Minibinder design against a bacterial carbohydrate kinase PfkB domain-containing protein

Target sequence: MVISDYENGVIHPEIIEACLPVARARGVTVVVDAHGGLARFRGATIFTPNQPEAETELGHSLTGDAGVETGARTLLDRLDAKAILITRGQEGMTLVTRDRPGAFHIAAHTMPAVDPTGAGDTVAATFTLAWLAGADASIAATLANTAASIAVSQAGTIAVTAAELRQTIAARRLPHASTPPPRRP

Starting binder sequence: SEAEVRRLTRRFKELADRNLAKPREEIDESEVAEMLRIVLRIARSGYLDKALELLRVLIEVVEKQQ

Predicted starting complex, target first:
């Protein structure tokens, strides 16, 4: 289940309170790609904030790789998550996970000024797919970075794909059935 | 469409076989990127289970690069 909040206030607190306990009880992976108020989603599996969103949640700025690592670790604990992936624009991304100490820092693969609007959505979608496929979190982050470089370097092709992928994942945010009949072989 | 997914799957498997047969230093990064592009396209078409199946193969290729 992927929770994506493009419109502030579109997701009501009552919906979140109903969905998260059911998803956790069913062992469903819950991914949060929201613009703010990450505490609403406490207990979700994966959070993919950008650095400003992480700073807002923490209440202070994050300086350098060490600051981002410490902030991501704090968020991991506060949000009761398994992974925090902070996107840092031209600085790349930083991953922390519950099962390993330290952080995984990945440099940006391409120039982010070419097409920055599609890269964040592509990162979240690709990381989520790789996690669901059973990848180690560092491999999932590596693939997400590759997907972002594809989107930026080939914006017309991949940017459209990333937007549609996020909509497909968001449409499955409720844990209604793990196997929609017509889409499983 | 199911026909498009079958064609993309065939293309993906060709790329995977080529790169799994190579030493890690000869793995073609552009072909790895194309494999990822195929996975994302299949997922976008609503065939998530197929996309995850192929992504597991792509993960094996990426793990061999390490």
């Amino acid at each position: 289940m992927v929770i994506s909040d493009y419109e502030n206030g579109v997701i009501h607190p009552e919906i979140i309170e109903a969905c998260l306990p059911v998803a956790r009880a069913r062992g469903v992976t819950v991914v949060v790609d929201a613009h703010g108020g990450l505490a609403r989603f406490r207990g979700a599996t994966i959070f993919t904030p950008n650095q400003p969103e992480a700073e807002t949640e923490l209440g202070h700025s994050l300086t350098g790789d060490a600051g981002v690592e410490t902030g991501a670790r704090t968020l991991l604990d506060r949000l009761d998550a398994k992974a925090i992936l902070i996107t840092r624009g031209q600085e790349g991304m930083t991953l922390v996970t519950r099962d390993r100490p330290g952080a995984f820092h990945i440099a940006a693969h391409t120039m982010p000024a070419v097409d920055p609007t599609g890269a964040g959505d592509t990162v979240a979608a690709t990381f989520t797919l790789a996690w669901l496929a059973g990848a180690d979190a560092s491999i999932a982050a590596t693939l997400a970075n590759t997907a972002a470089s594809i989107a930026v370097s080939q914006a017309g092709t991949i940017a459209v794909t990333a937007a549609e992928l996020r909509q497909t994942i968001a449409a499955r945010r409720l844990p209604h059935a793990s196997t929609p009949p017509p889409r499983r072989p | 469409s199911e026909a498009e997914v079958r064609r993309l799957t065939r293309r993906f498997k060709e790329l995977a076989d080529r790169n799994l047969a190579k030493p890690r230093e000869e793995i073609d990064e552009s072909e790895v990127a194309e494999m990822l592009r195929i996975v994302l396209r299949i997922a976008r078409s609503g065939y998530l289970d197929k996309a995850l199946e192929l992504l597991r193969v792509l993960i094996e290729v990426v793990e061999k690069q390490q």

All structures and effects on binding described here are computed predictions, and none has been measured.

1. L55M likely favors complex formation, according to the prediction. In the binder's third helix, Leu55 rests against the target's Leu129, Ala130 and Ala133, and Met55 keeps the same partners. Farther along that helix, Val62 gains a contact with target Leu143. The longer, more flexible methionine may fit this nonpolar surface better and let the helix settle against it. This mutant becomes the current lead.

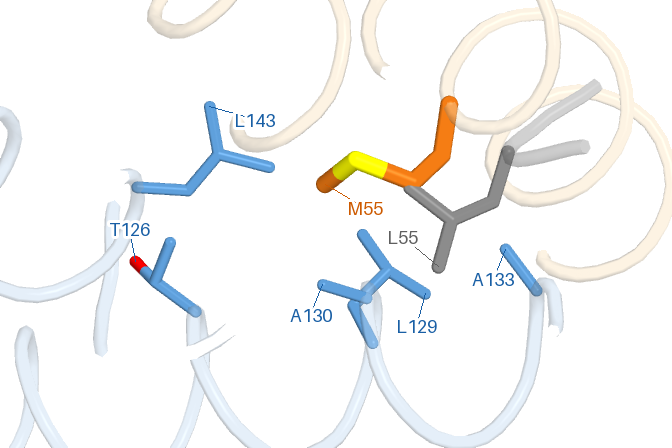
L55M with target Thr126, Leu129, Ala130, Ala133 and Leu143, showing the old side chain in gray, the new one in orange and target residues in blue. These views use one predicted model apiece and draw its polar contacts as dashes; the text follows the consensus of the predictions, so the two can differ.

2. With R56I and L58I, the predicted interaction is severely undermined. Both third-helix positions keep their target partners, Ala133 for position 56 and Leu143 for position 58. However, the binder's Ile59 and Val62 lose target Ile139, and Val62 also loses Leu143. Isoleucine branches close to the backbone and may alter how the helix sits, though neither change can be blamed alone. The current lead stays.

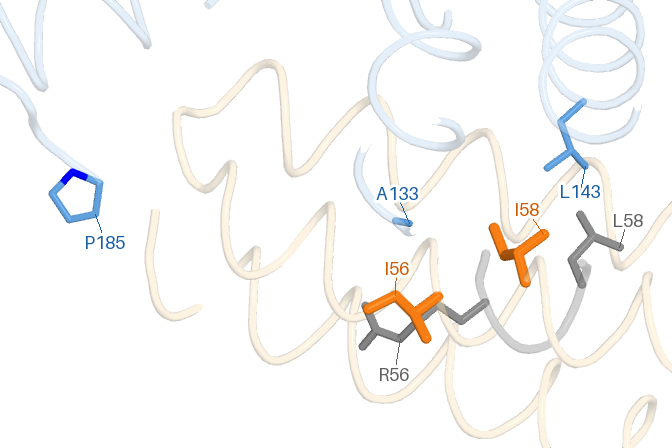
R56I and L58I with target Ala133, Leu143 and Pro185.

3. Predicted effect on affinity of M35Q with M55A: detrimental. Position 35, in the binder's second helix, has no lasting target contact as either residue. Met55 lies against target Leu129, Ala130 and Ala133, whereas Ala55 only grazes Leu129 and Ala133. Lost nonpolar packing is the simplest explanation, although Gln35 could also affect the binder's own fold. Neither change is kept.

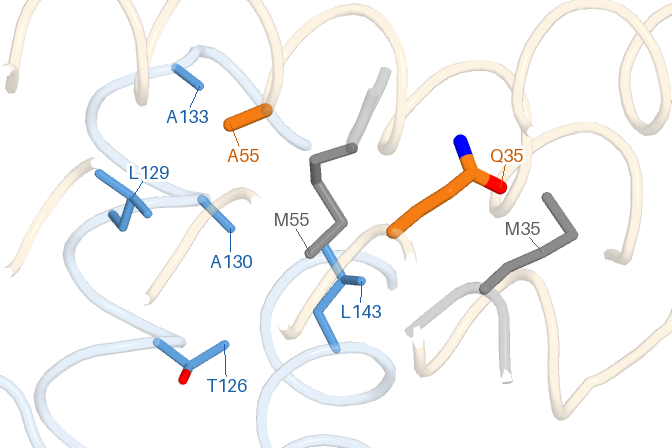
M55A and M35Q with target Thr126, Leu129, Ala130, Ala133 and Leu143.

4. A33E is expected to leave complex formation essentially unaffected. In the binder's second helix, both Ala33 and Glu33 lean on target Ile150. The carbon stem of glutamate presumably stands in for the alanine methyl group, while its charge finds no partner. The current lead is unchanged.

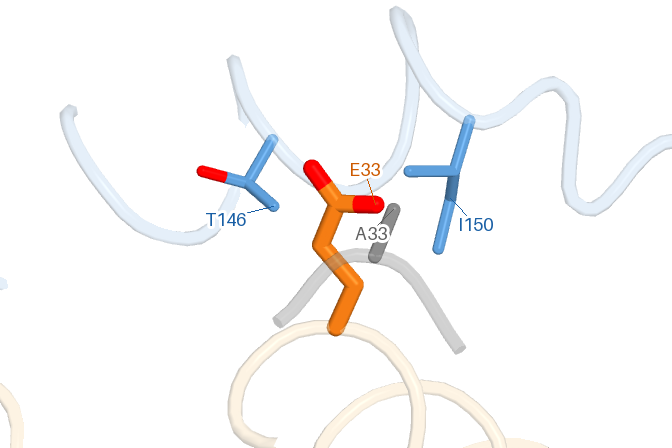
A33E beside target Thr146 and Ile150.

5. Due to A33I and R56V together, the modelled interaction is undermined. Binder position 33 still meets target Ile150 and position 56 still meets target Ala133, but the binder's Val62 loses target Leu143. That loss also occurs in mutant 2, which suggests that a β-branched residue at position 56 disturbs the third helix. A contribution from Ile33 cannot be excluded, and both changes are dropped.

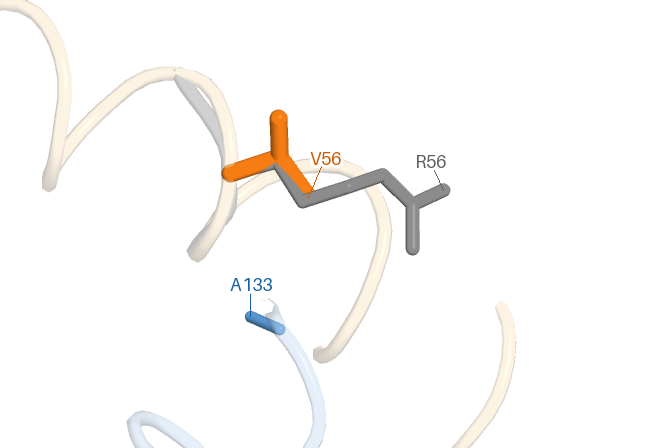
R56V beside target Ala133, with the old binder overlaid on the new pose.

6. Expected effect on affinity of L40Y with R44H: strongly detrimental. In the binder's second helix, Leu40 only brushes target Thr126, Leu129 and Ala147, while Tyr40 hydrogen-bonds to Thr126 and lies against Ile158. Binder position 44 trades its contact with target Thr157 for a faint one with Ile158. Elsewhere, the binder's Leu36 loses target Thr146, its Ile59 gains target Ala130, and its Gln66 forms a hydrogen bond to target Thr142. The gains do not translate into a better design, perhaps because a polar group is costly to accommodate at position 40. The current lead stays.

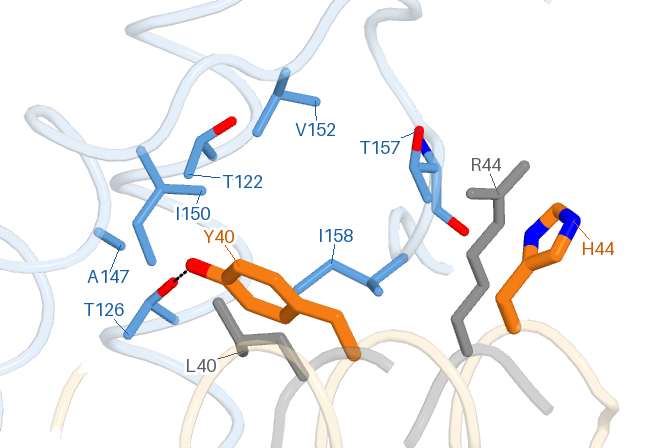
L40Y and R44H among target residues including Thr126, Ala147, Thr157 and Ile158.

7. R37Y, L40F, A51V and L52I together are predicted to leave complex formation about the same. On the binder's second helix, Tyr37 replaces arginine's light contacts with packing against target Ile150, Gln154 and Ile158 and a hydrogen bond to Gln154. Phe40, replacing the loosely engaged leucine, settles against target Thr126 and Thr161. On the third helix, Val51 reaches target Leu129 where alanine had no stable contact, but Ile52 only skims the target's Leu129 and Ala133, which Leu52 covers along with Leu132. Gains and losses may cancel, and none of the changes is kept.

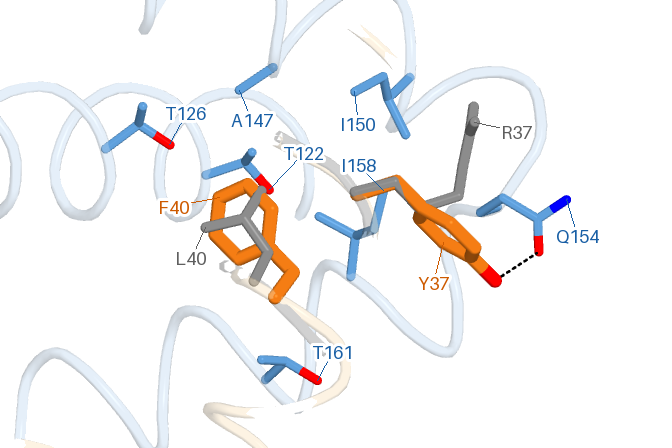
L40F and R37Y with target residues including Thr126, Ile150, Gln154, Ile158 and Thr161, the old binder overlaid on the new pose.

8. With R37Q and L40M, the computed interaction is largely undisturbed. Both binder positions go from glancing to firmer contact: Gln37 meets target Ile150 and hydrogen-bonds to Gln154, and Met40 meets target Ala125 and Thr126. Meanwhile the binder's Ile59 loses target Ile139 and its Val62 loses target Leu143, so the third helix may give up what the second gains. The current lead is unchanged.

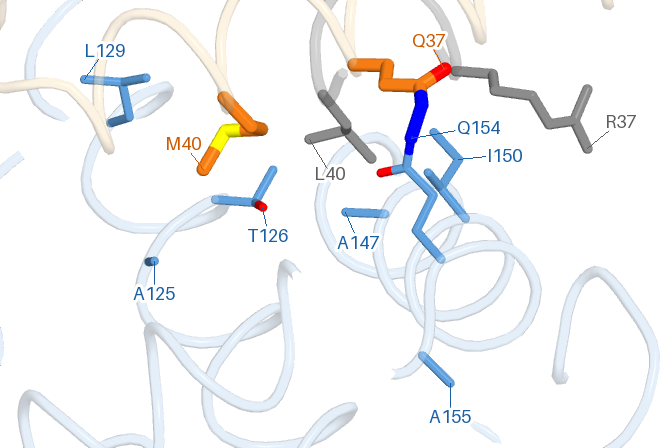
L40M and R37Q with target residues including Ala125, Thr126, Ile150 and Gln154.

9. Predicted effect on affinity of A33E with R44A: beneficial. The binder's Glu33 keeps target Ile150 and adds Thr146. Near the end of the second helix, Arg44 lies against target Thr157, whereas Ala44 meets target Thr161. The binder's Arg37 and Leu40 also close on target Ile150 and Thr126, respectively. Because A33E alone is neutral in mutant 4, the gain probably depends on R44A, whose small side chain may let the helix approach more closely. Both changes enter the current lead.

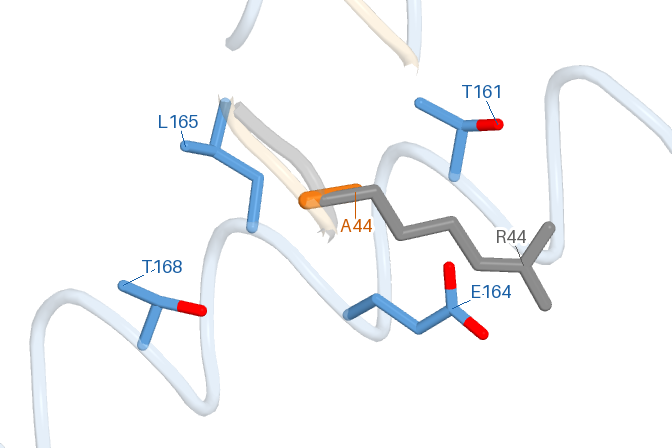
R44A with target Thr161, Glu164, Leu165 and Thr168, the old binder overlaid on the new pose.

10. D28S and E60P likely favor complex formation in the model. Position 28 lies in a binder loop and position 60 in the third helix, and neither holds a target contact before or after. The contacts do not explain the gain, and proline usually destabilizes a helix, so this is a poor basis for a general rule. Both changes are carried forward.

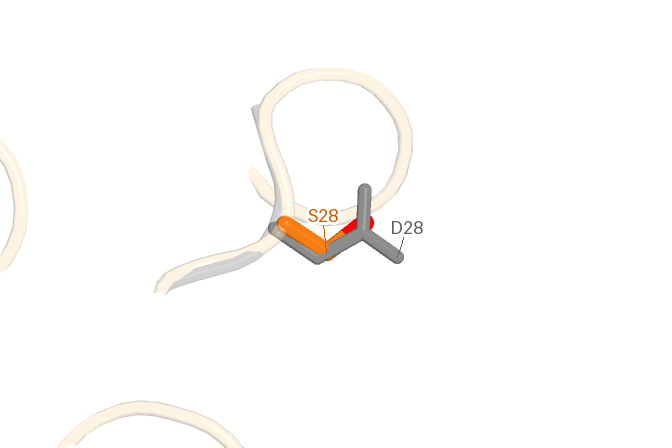
D28S, with no target residue near enough to be drawn.

11. Due to L40R, A44E, R56Q and Q66E, the predicted interaction is greatly undermined. Arg40 reaches target Thr122 in place of leucine's light contacts with Thr126, Leu129 and Ala147. Glu44 lies against target Ile158, where Ala44 has no stable partner in the current lead. Gln56 keeps target Ala133, and Glu66, at the binder's C-terminus, keeps target Ile139 but loses the hydrogen bond to Thr142. Placing charges against uncharged surface is a plausible cost, though the changes cannot be separated. All are dropped.

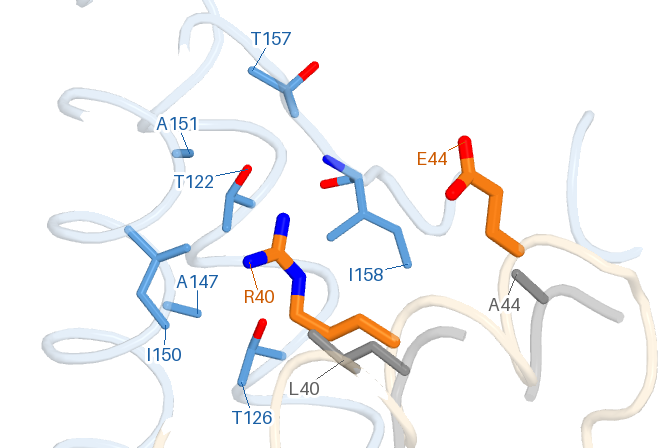
L40R and A44E among target residues including Thr122, Thr126, Ala147 and Ile158.

12. Effect on affinity of E4R with D49E: none expected. Position 4, in the binder's first helix, stays clear of the target. In the third helix, Glu49 loses the salt bridge that Asp49 makes with target Arg172, while the binder's Ala44 regains target Thr161. The salt bridge appears dispensable, as exposed ones often are. The current lead stays.

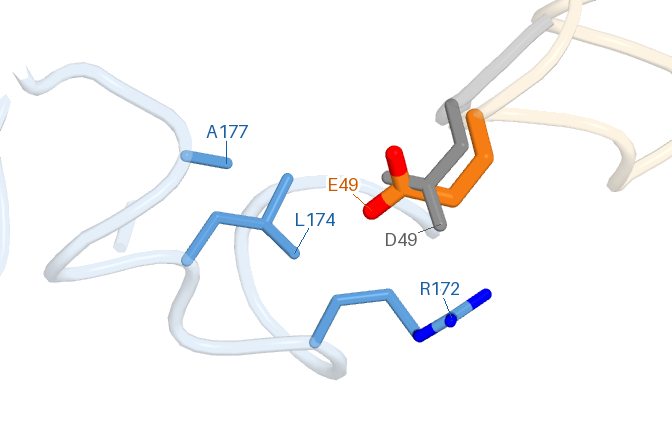
D49E with target Arg172, Leu174 and Ala177.

13. R24K is predicted to make little difference to complex formation. It exchanges one positive side chain for another in a binder loop, and neither engages the target. The change is not kept.

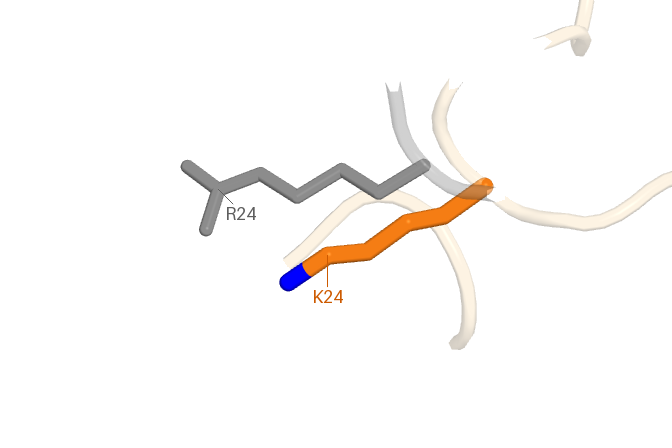
R24K, with no target residue within drawing range.

14. With R37D and L52M, the modelled interaction is essentially undisturbed. The binder's Arg37 lies along target Ile150 and Ile158 and hydrogen-bonds to Gln154, while Asp37 retains only Ile158. Met52 covers the same target patch as Leu52, formed by Leu129, Leu132 and Ala133. Taken with mutants 7 and 8, this suggests that position 37 is permissive and that position 52 accepts similar nonpolar residues. The current lead is unchanged.

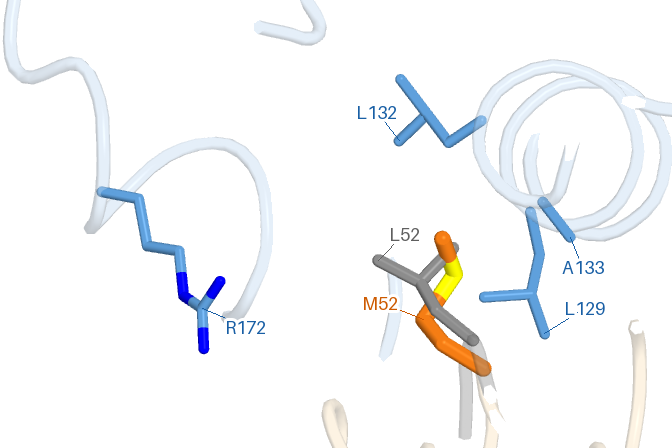
L52M with target Leu129, Leu132, Ala133 and Arg172.

15. Computed effect on affinity of E2R, E4R, K22L and A43N: beneficial. Binder positions 2 and 4, in the first helix, and 22, in a loop, have no lasting target contact in either form. In the second helix, Ala43 only grazes target Leu129, Leu165 and Thr168, whereas Asn43 rests firmly against Leu129. The binder shifts on the target, and its Asp49 loses the salt bridge to target Arg172. A modest increase in size at position 43 may help, but the new pose and more positive charge could also matter. This mutant becomes the current lead.

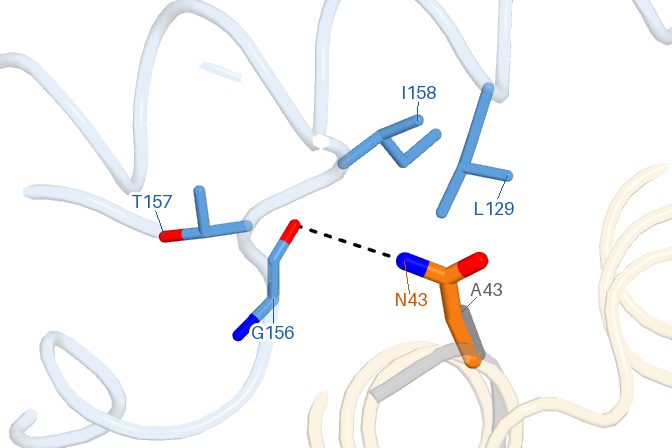
A43N with target Leu129, Gly156, Thr157 and Ile158, the old binder overlaid on the new pose.

16. L36I and N43W are expected to disfavor complex formation. In the binder's second helix, Ile36 keeps target Leu143 and Thr146 but exchanges Ala147 for Ile150, and Trp43 adds target Ala125 and Leu165 to Leu129. The pose moves: the binder's Val39 and Ala51 gain target Leu129, its Val62 gains target Thr142, and its Leu40 loses target Thr126. The bulky indole or the altered branching at position 36 may force a poorer fit despite the added contacts. Neither change is kept.

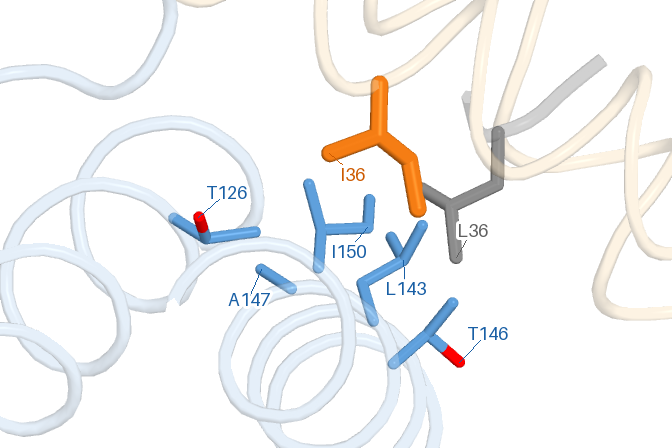
L36I with target Thr126, Leu143, Thr146, Ala147 and Ile150.

17. With E33R, Y47R, L48Q and D49R, the predicted interaction is about as strong as before. Arg33 hydrogen-bonds to target Ser149 in place of glutamate's contact with Ile150. Binder loop position 47 stays off the target, and third-helix positions 48 and 49 give up faint contacts with target Leu129 and His176, respectively. The binder repositions, bringing its Ala51 against Leu129. These positions seem peripheral enough to tolerate polar residues, and the current lead stays.

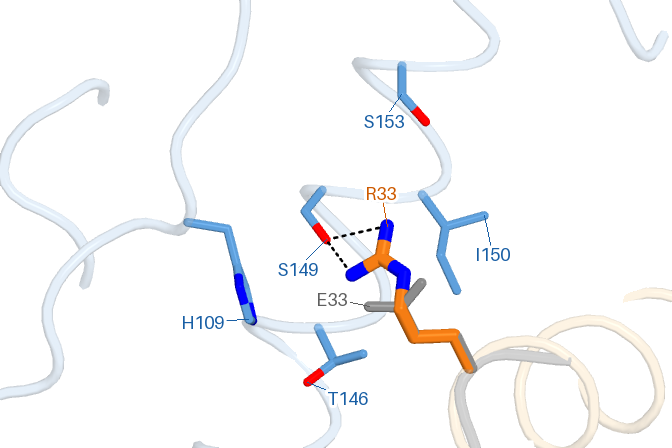
E33R with target residues including Thr146, Ser149 and Ile150, the old binder overlaid on the new pose.

The best design overall is mutant 15, which carries E2R, E4R, K22L, D28S, A33E, A43N, R44A, L55M and E60P. It is predicted to be far better than the starting binder, and its interface is modelled with confidence.

Final binder sequence: SRARVRRLTRRFKELADRNLALPREEISESEVEEMLRIVLRINASGYLDKALELMRVLIPVVEKQQ

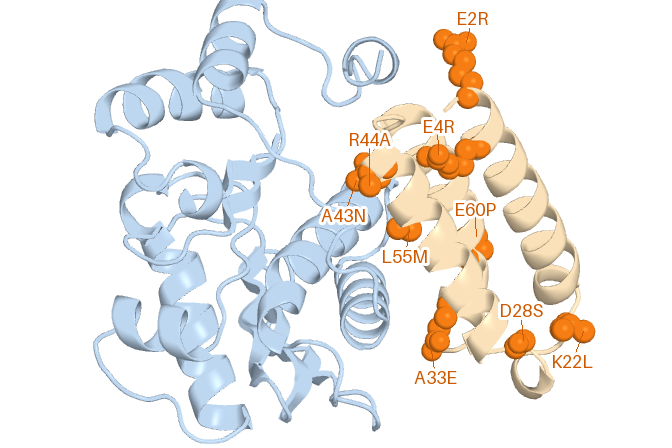
The whole final complex, with the target in pale blue, the binder in pale orange and side chains that differ from the start as orange spheres.

The predictions favor a binder that lays its second and third helices across a largely nonpolar target surface. On the third helix, Leu52, Met55, Arg56 and Ile59 cover the target stretch from Leu129 to Ala135, while Leu58, Val62, Glu63 and the terminal Gln66 cover target Ile139 and Leu143. On the second helix, Leu36 sits against target Leu143, Thr146 and Ala147, Leu40 against target Thr126 and Val152, and Asn43 against target Leu129. The binder's Glu33 and Arg37 meet target Ile150, and both positions tolerate either charge.

The clearest predicted preferences are methionine at binder position 55 and a small residue such as alanine at 44. Combined changes also point to nonpolar side chains at 40 (leucine, methionine or phenylalanine) and 52, a modestly sized one at 43, and keeping Leu36, Arg56 and Leu58. The features to avoid, each seen only alongside other changes, are β-branched residues at 36, 56 and 58, alanine at 55, tyrosine or arginine at 40, tryptophan at 43, and histidine or glutamate at 44. Overall, the predictions favor close nonpolar packing by both helices over added hydrogen bonds or salt bridges.